The target is a bacterial DUF2493 domain-containing protein, with this sequence: MRVFVCGGRGFTDRESLRSALDRIASGARIDVVIHGDAAGADRLAGEWARLSGIRELAFPADWERHGRAAGPIRNRRMLVEGEPDLVVAFPGGRGTANMMRQARAAGVPVLEPITASGETSGR

The starting binder is a nanobody (VHH): QLQLVESGGGLVQAGGSLRLSCTASGSAFRMGWFRQGPGKEREFVAVIFIDSGFTYYVDSVKGRFTISRDNAKNTLYLQMNSLKSEDTAVYYCAAGRRGSGSGGKYWGKGTRVTVSS

Predicted complex (target, then binder):
Amino acid sequence: MRVFVCGGRGFTDRESLRSALDRIASGARIDVVIHGDAAGADRLAGEWARLSGIRELAFPADWERHGRAAGPIRNRRMLVEGEPDLVVAFPGGRGTANMMRQARAAGVPVLEPITASGETSGR
Amino acid sequence: QLQLVESGGGLVQAGGSLRLSCTASGSAFRMGWFRQGPGKEREFVAVIFIDSGFTYYVDSVKGRFTISRDNAKNTLYLQMNSLKSEDTAVYYCAAGRRGSGSGGKYWGKGTRVTVSS
């Protein structure tokens, strides 16, 4: 299973991310963790993958080449080339919202372990 | 090309049950259900990964809905129990295939589920 992780650059809740990914890994083998190589959720996903012995695949945005369009362009490239089976989205901003919208349009399942309303259940 | 045909939608009272079916014309590595409620965007409901048998559900349906597959019939099911009015939507079968490129998404036409209070 190819798992894509996204979320805000300010997301720091390592324990919630670990719990969510551990739960997914307990149900199915994760072959690769895919992320955008940004701070926050992306970095924490990479750390989790390395600690778990799981391969990473990074899709950094090319801000120098594409400017403000770099995020959405990277997100589409990641769906086409990364071929994620599952998107796990943590709280974030417009970049995360764009990723979720593109994934849903592409028929890729999107899980939000921490609700969009900002409610947390102590995870 | 993969074709998906849904069936089993209808009108049901709150607390009732329905089973949706989706027959596929070929293989996929994952199959699932999405739904679109009145005035809402399409949302994920449930997925099954064919090789592993692993399933995942959106929290709002967990414990009430069960996704399953009959490999012999190439048919995906969604058993919906304890239905609520907020489950009213058009339910779409979706499938993913490896190497399809542009997000290679295969969608059925949808089947309407109406839950009356």
């Amino acid at each position: 299973m190819r798992v894509f992780v996204c979320g805000g650059r300010g997301f720091t809740d390592r324990e919630s991310l670990r719990s969510a990914l551990d739960r997914i890994a307990s149900g199915a083998r994760i072959d690769v963790v895919i992320h955008g190589d940004a701070a926050g959720a992306d970095r924490l996903a990479g750390e989790w993958a390395r600690l778990s012995g799981i391969r990473e695949l990074a899709f950094p945005a090319d801000w120098e080449r594409h400017g403000r369009a770099a995020g959405p362009i990277r997100n589409r490239r990641m769906l086409v080339e990364g071929e994620p089976d599952l998107v796990v989205a943590f709280p974030g901003g417009r970049g995360t919202a764009n990723m979720m919208r593109q994934a849903r349009a592409a028929g890729v399942p999107v899980l939000e372990p921490i609700t969009a309303s900002g409610e947390t259940s102590g995870r | 090309q993969l074709q998906l045909v849904e069936s089993g939608g209808g009108l049901v009272q709150a607390g009732g049950s329905l089973r949706l079916s989706c027959t596929a014309s070929g293989s996929a590595f994952r199959m699932g259900w999405f739904r679109q409620g009145p005035g809402k965007e399409r949302e994920f409901v449930a997925v099954i990964f064919i090789d592993s048998g692993f399933t995942y559900y959106v929290d709002s349906v967990k414990g009430r809905f069960t996704i399953s597959r009959d490999n012999a019939k190439n048919t995906l099911y969604l058993q919906m129990n304890s239905l609520k009015s907020e489950d009213t939507a058009v339910y779409y079968c979706a499938a993913g295939r490896r190497g399809s490129g542009s997000g290679g998404k295969y969608w059925g036409k949808g089947t309407r589920v109406t839950v009356s209070s």

Residues are numbered sequentially along each chain, not by an antibody scheme. The site on the target combines strand residues M1, R2 and L86, an acidic loop carrying E83 and D85, a patch around G27, and a helix whose last residues lead into a largely nonpolar loop, G107 to L111. The starting binder sets F29, F49 and R98 against target D85, and R30, F44 and V47 against target P109. All structures here are modeled, so every effect on binding is a prediction, not a measurement.

## Variant 1

Here's what F29->N/F49->Y does to the starting binder: it raises predicted affinity. Binder F29 only packs on target D85, whereas N29 hydrogen-bonds to it. Y49 keeps the old ring's packing on target M1 and D85 and adds a hydrogen bond to the D85 backbone. Binder R98 gains a salt bridge to target E83, although R30 loses its hydrogen bond to target G107.

Polar partners probably suit this acidic loop better than bare rings. Both mutations carry forward into the incumbent, the best design so far.

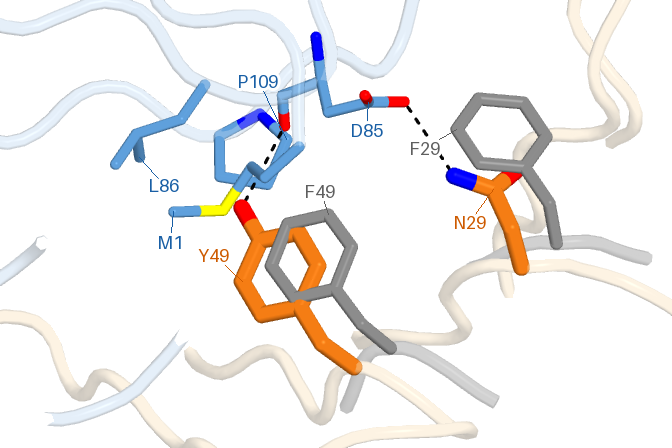
F29->N/F49->Y near target M1, D85, L86 and P109, with old side chains gray, new ones orange and target residues blue. Each close-up shows one of several predicted models, with close polar atoms joined by dashes; the discussion ignores those that don't recur across predictions.

## Variant 2

The binder with F54->L/K105->V is predicted to outbind the incumbent by a wide margin. Binder F54 lies against target I24, G27 and A28, while L54 meets only G27. V105 keeps lysine's contact with target A106 and adds G107. Binder R30 regains its hydrogen bond to the target G107 backbone, and E41 forms a salt bridge with target R101.

Compact, nonpolar valine plausibly suits the small residues at the helix end, but the credit cannot be divided. This variant becomes the incumbent.

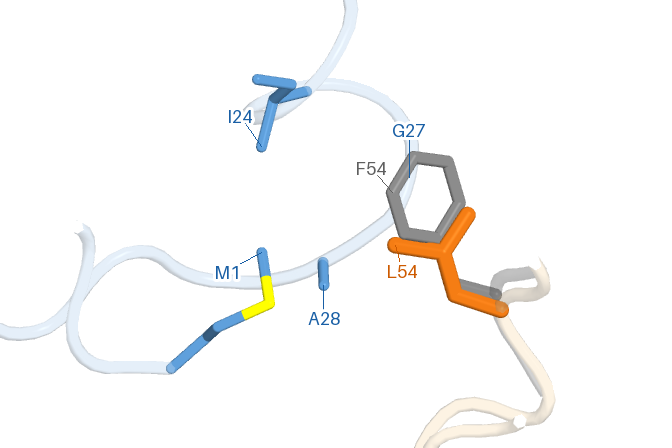
F54->L beside target I24, G27 and A28.

## Variant 3

If Y49->I/G103->T is introduced, the predicted verdict for binding is severe impairment. Binder T103 reaches target A106, but I49 only grazes target M1 and D85 and lacks tyrosine's hydrogen bond. Binder N29 also loses its bond to D85, suggesting that Y49 supports its neighbors.

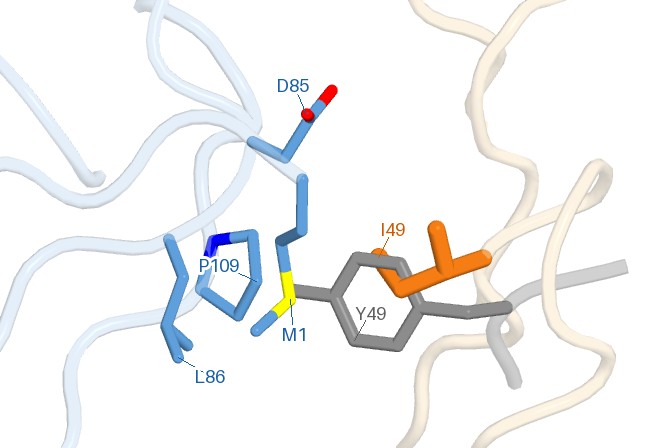
Y49->I beside target M1 and D85.

## Variant 4

G99->L/V105->A sharply lowers predicted affinity. In the incumbent, G99 brushes target E83 and V105 rests on target A106 and G107. The variant cannot be placed reliably, so lost packing at 105 or crowding at 99 remains conjecture.

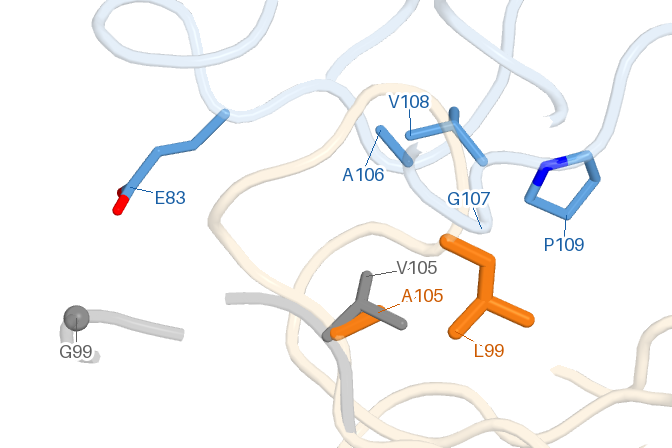
G99->L/V105->A laid onto the incumbent's pose, near target E83, A106 and G107.

## Variant 5

The binder with Y49->I/G99->I falls far short of the incumbent in modeled binding. I49 retains target M1 but gives up D85, as does binder N29, and I99 finds no steady partner. The weakened hold on D85 is a likely cost.

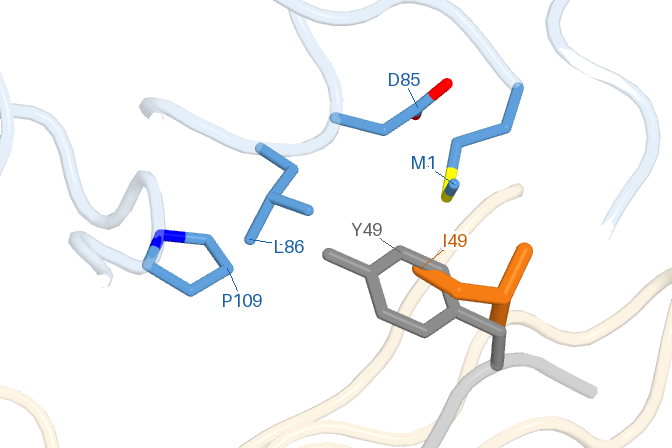
Y49->I with target M1, D85 and L86.

## Variant 6

With Y49->R/L54->Q, binding is expected to suffer greatly. The mutations replace side chains that lie against target M1, D85 and G27, and no dependable pose emerges. Arginine might seem a natural partner for aspartate, but flexible polar chains may substitute poorly for that packing.

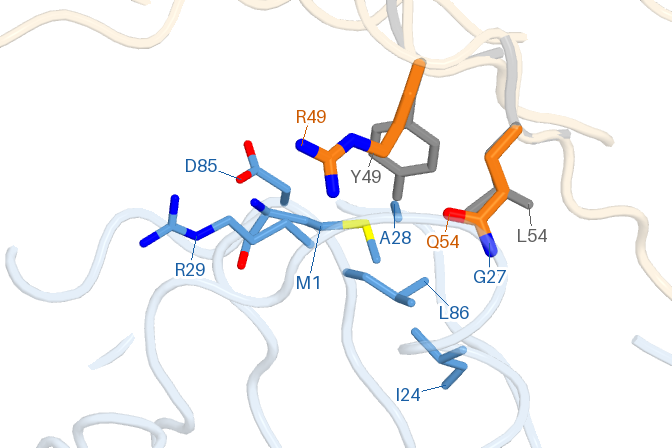
Y49->R/L54->Q laid onto the incumbent's pose, near target M1, G27 and D85.

## Variant 7

Here's what G99->L/V105->G does: it greatly lowers computed affinity. Glycine removes the side chain that covers target A106 and G107, while leucine adds bulk near target E83. Either could matter, and the resulting complex is too uncertain to interpret.

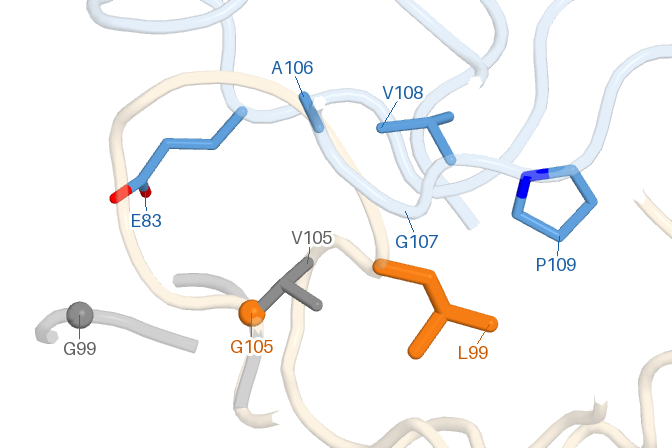
G99->L/V105->G laid onto the incumbent's pose, near target E83, A106 and G107.

## Variant 8

The binder with Y49->L/V105->G is predicted to underperform the incumbent badly. L49 still touches target M1 and D85 but cannot supply tyrosine's hydrogen bond. G105 trades side-chain packing for a backbone hydrogen bond with target A106, and binder R30 loses its salt bridge to target D85. New contacts elsewhere apparently fail to compensate.

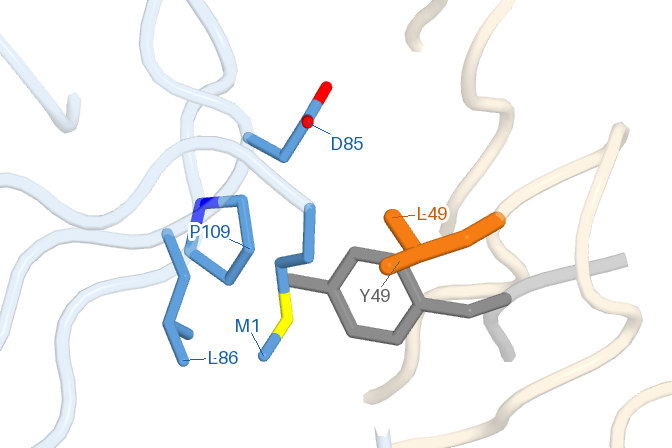
Y49->L beside target M1 and D85.

## Variant 9

If R30->N/G99->R is introduced, the forecast is much weaker binding. The incumbent's R30 ties two target loops together, with a salt bridge to D85, packing on P109 and a hydrogen bond to the G107 backbone. Short, neutral asparagine probably cannot do the same, though without a trustworthy pose neither mutation's role is clear.

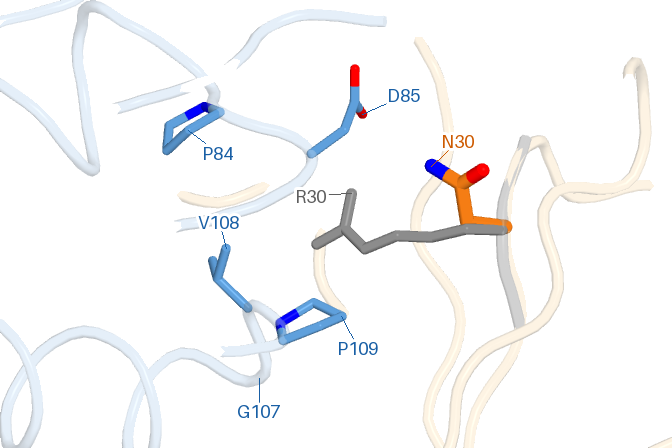
R30->N laid onto the incumbent's pose, near target D85, G107 and P109.

## Variant 10

R30->K/G99->T cuts predicted affinity steeply and leaves the binding geometry unresolved. Lysine keeps the charge but lacks arginine's broad guanidinium group, which may be needed to engage target D85 and G107 together. Binder T99 could also contribute to the loss.

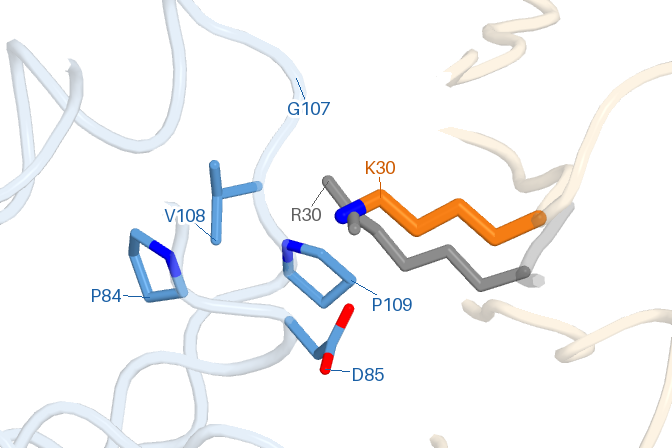
R30->K beside target D85, G107 and P109.

## Variant 11

The binder with L54->F/G101->K trails far behind the incumbent in predicted binding. F54 adds target A28 to leucine's contact with G27, while K101 loses glycine's faint touch on target E83. These small differences do not explain so large a drop.

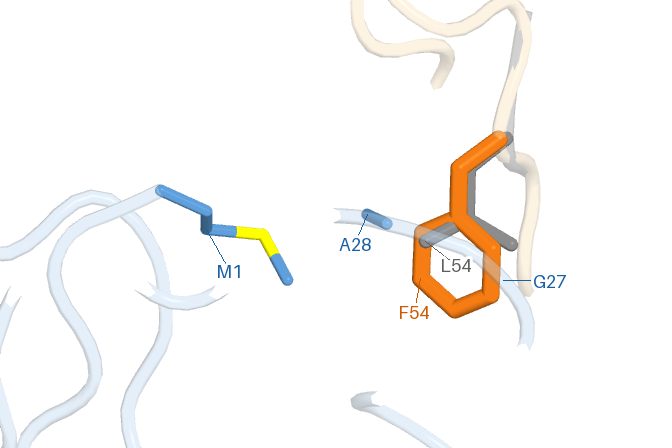
L54->F beside target G27 and A28.

## Variant 12

Introduce Y49->L/G99->L, and the computed verdict is heavy impairment. No convincing complex forms, so the new contacts are unknown. Removing tyrosine's hydroxyl, and with it a bond to the target D85 backbone, is again a plausible contributor.

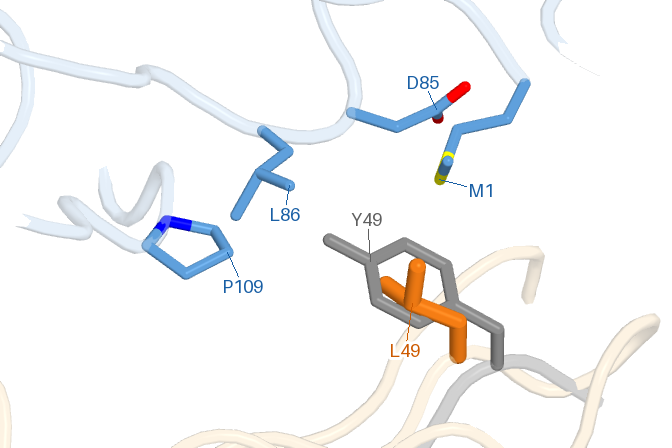
Y49->L with target M1, D85 and L86.

## Variant 13

Here's what R98->N/G103->W does: it lowers expected affinity substantially. The incumbent's R98 forms a salt bridge with target D85 and bonds to the E83 backbone, while G103 skims target L79 and V80. Asparagine may be too short or tryptophan too bulky, but the variant's placement is too doubtful to tell.

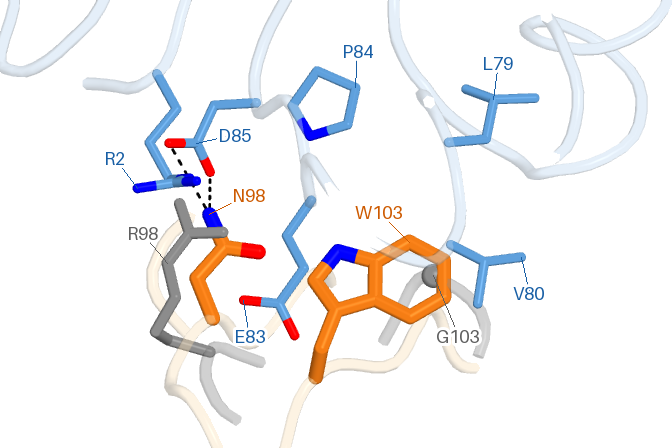
R98->N/G103->W near target L79, V80, E83 and D85.

## Variant 14

The binder with N29->S/L54->F is modeled to bind far less well than the incumbent. S29 loses the hydrogen bond to target D85. F54 again adds target A28, yet binder E41 loses target R101, and F34 loses target R104 and V108. Both returns to phenylalanine fare poorly, which suggests a preference for leucine without isolating it.

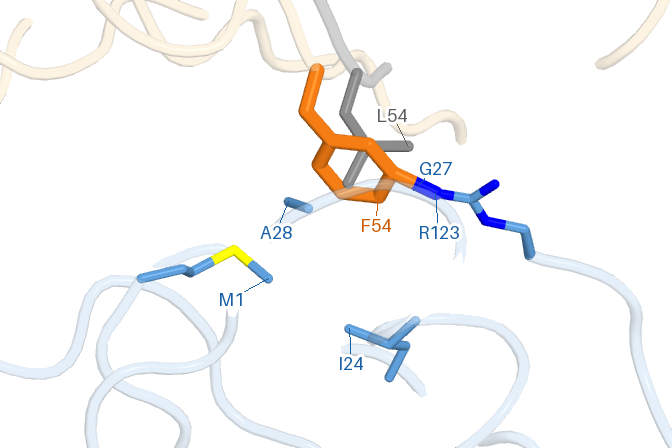
L54->F with target I24, G27 and A28.

## Variant 15

If R30->Y/R98->Y is introduced, predicted binding is strongly impaired. Both tyrosines lie against target D85, but both salt bridges disappear, along with the arginines' hydrogen bonds to target G107 and E83. Binder N29 also releases D85. Packing alone seems inadequate around this carboxylate.

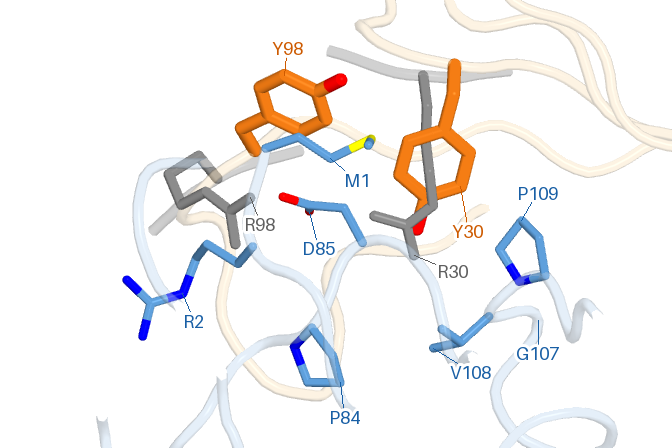
R30->Y/R98->Y near target M1, D85 and P109.

## Variant 16

N29->D/G99->H leaves predicted affinity about unchanged, so the incumbent stays. Binder D29 loses the hydrogen bond to target D85, and H99, like glycine, hardly meets target E83. Position 99 can therefore accept a large side chain, and the N29 bond appears dispensable unless histidine offsets its loss.

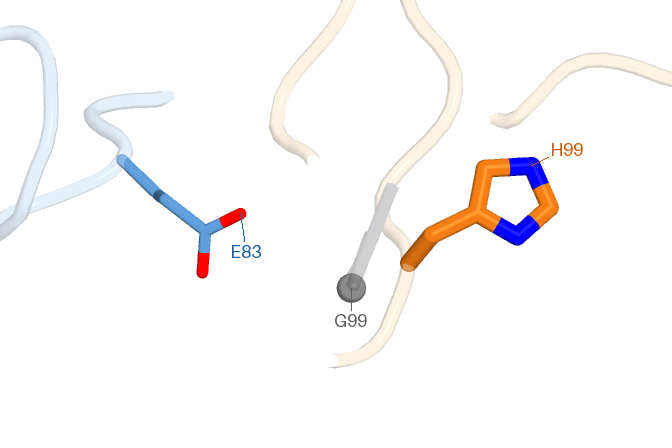
G99->H beside target E83.

## Variant 17

The binder with R98->Y/G99->H roughly matches the incumbent in computed binding and is not carried forward. Y98 replaces the salt bridge to target D85 with a hydrogen bond and removes a positive charge near target R2. H99 now hydrogen-bonds to target E83. These exchanges may balance, which hints that losing binder R30 is the larger problem in variant 15.

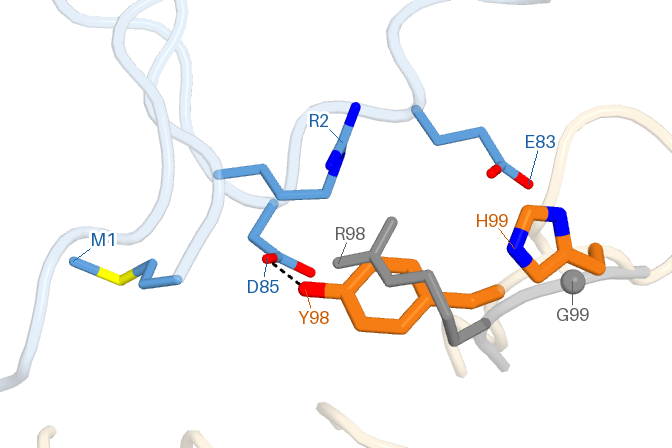
R98->Y/G99->H near target R2, E83 and D85.

## Variant 18

With Y56->N/R98->L, the predicted verdict is a large loss of binding. Asparagine removes the ring that rests on target L86 and L111, and leucine's side chain cannot hydrogen-bond to target E83 or D85. Both are plausible costs, but there is no reliable structure to check them against.

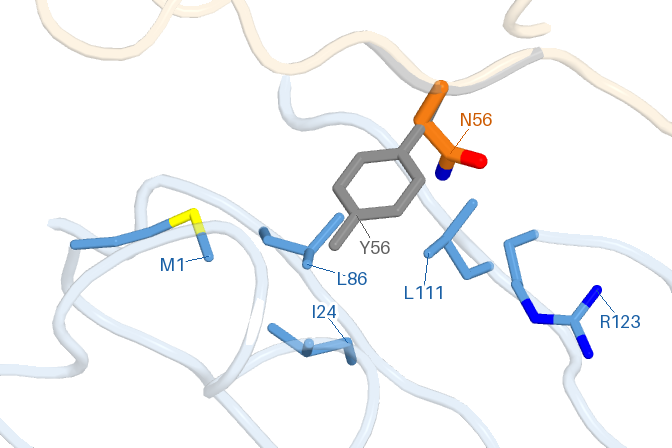
Y56->N laid onto the incumbent's pose, near target L86 and L111.

## What the target wants

The best design overall is variant 2, which carries F29->N/F49->Y/F54->L/K105->V and is predicted to bind far better than the start.

Its sequence is: QLQLVESGGGLVQAGGSLRLSCTASGSANRMGWFRQGPGKEREFVAVIYIDSGLTYYVDSVKGRFTISRDNAKNTLYLQMNSLKSEDTAVYYCAAGRRGSGSGGVYWGKGTRVTVSS

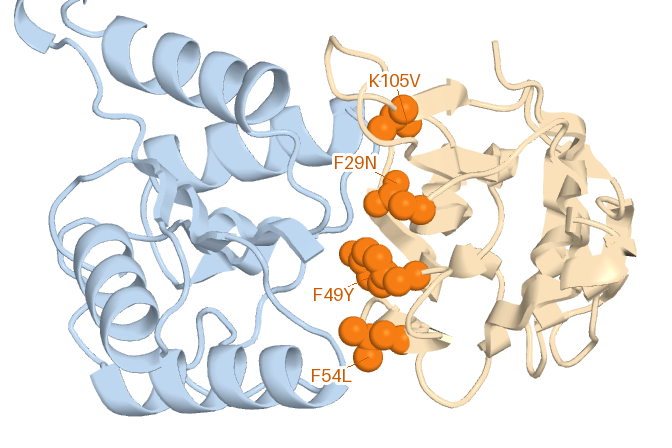
The final complex, with the target pale blue, the binder pale orange and side chains that differ from the start as orange spheres.

The predictions favor a binder that surrounds target D85 with polar partners. The strongest cases are arginine at 30, which also reaches the target G107 backbone, and tyrosine at 49, which combines packing with a hydrogen bond. Arginine suits position 98, though tyrosine paired with H99 does about as well. Asparagine fits at 29 but seems less critical.

Around this center, they favor moderate nonpolar side chains: leucine at 54 against target G27, and valine at 105 against target A106 and G107. Binder Y56 covers target L86 and L111, while binder F34, F44, V47 and W107 line the target loop from G107 to P109.

They disfavor replacing binder R30 or Y49, shrinking V105, restoring F54, or putting asparagine or leucine at 98. Of the replacements tried for G99, only histidine appears in variants that hold their ground. Because every mutation is tested with a partner, these preferences for single positions remain inferences.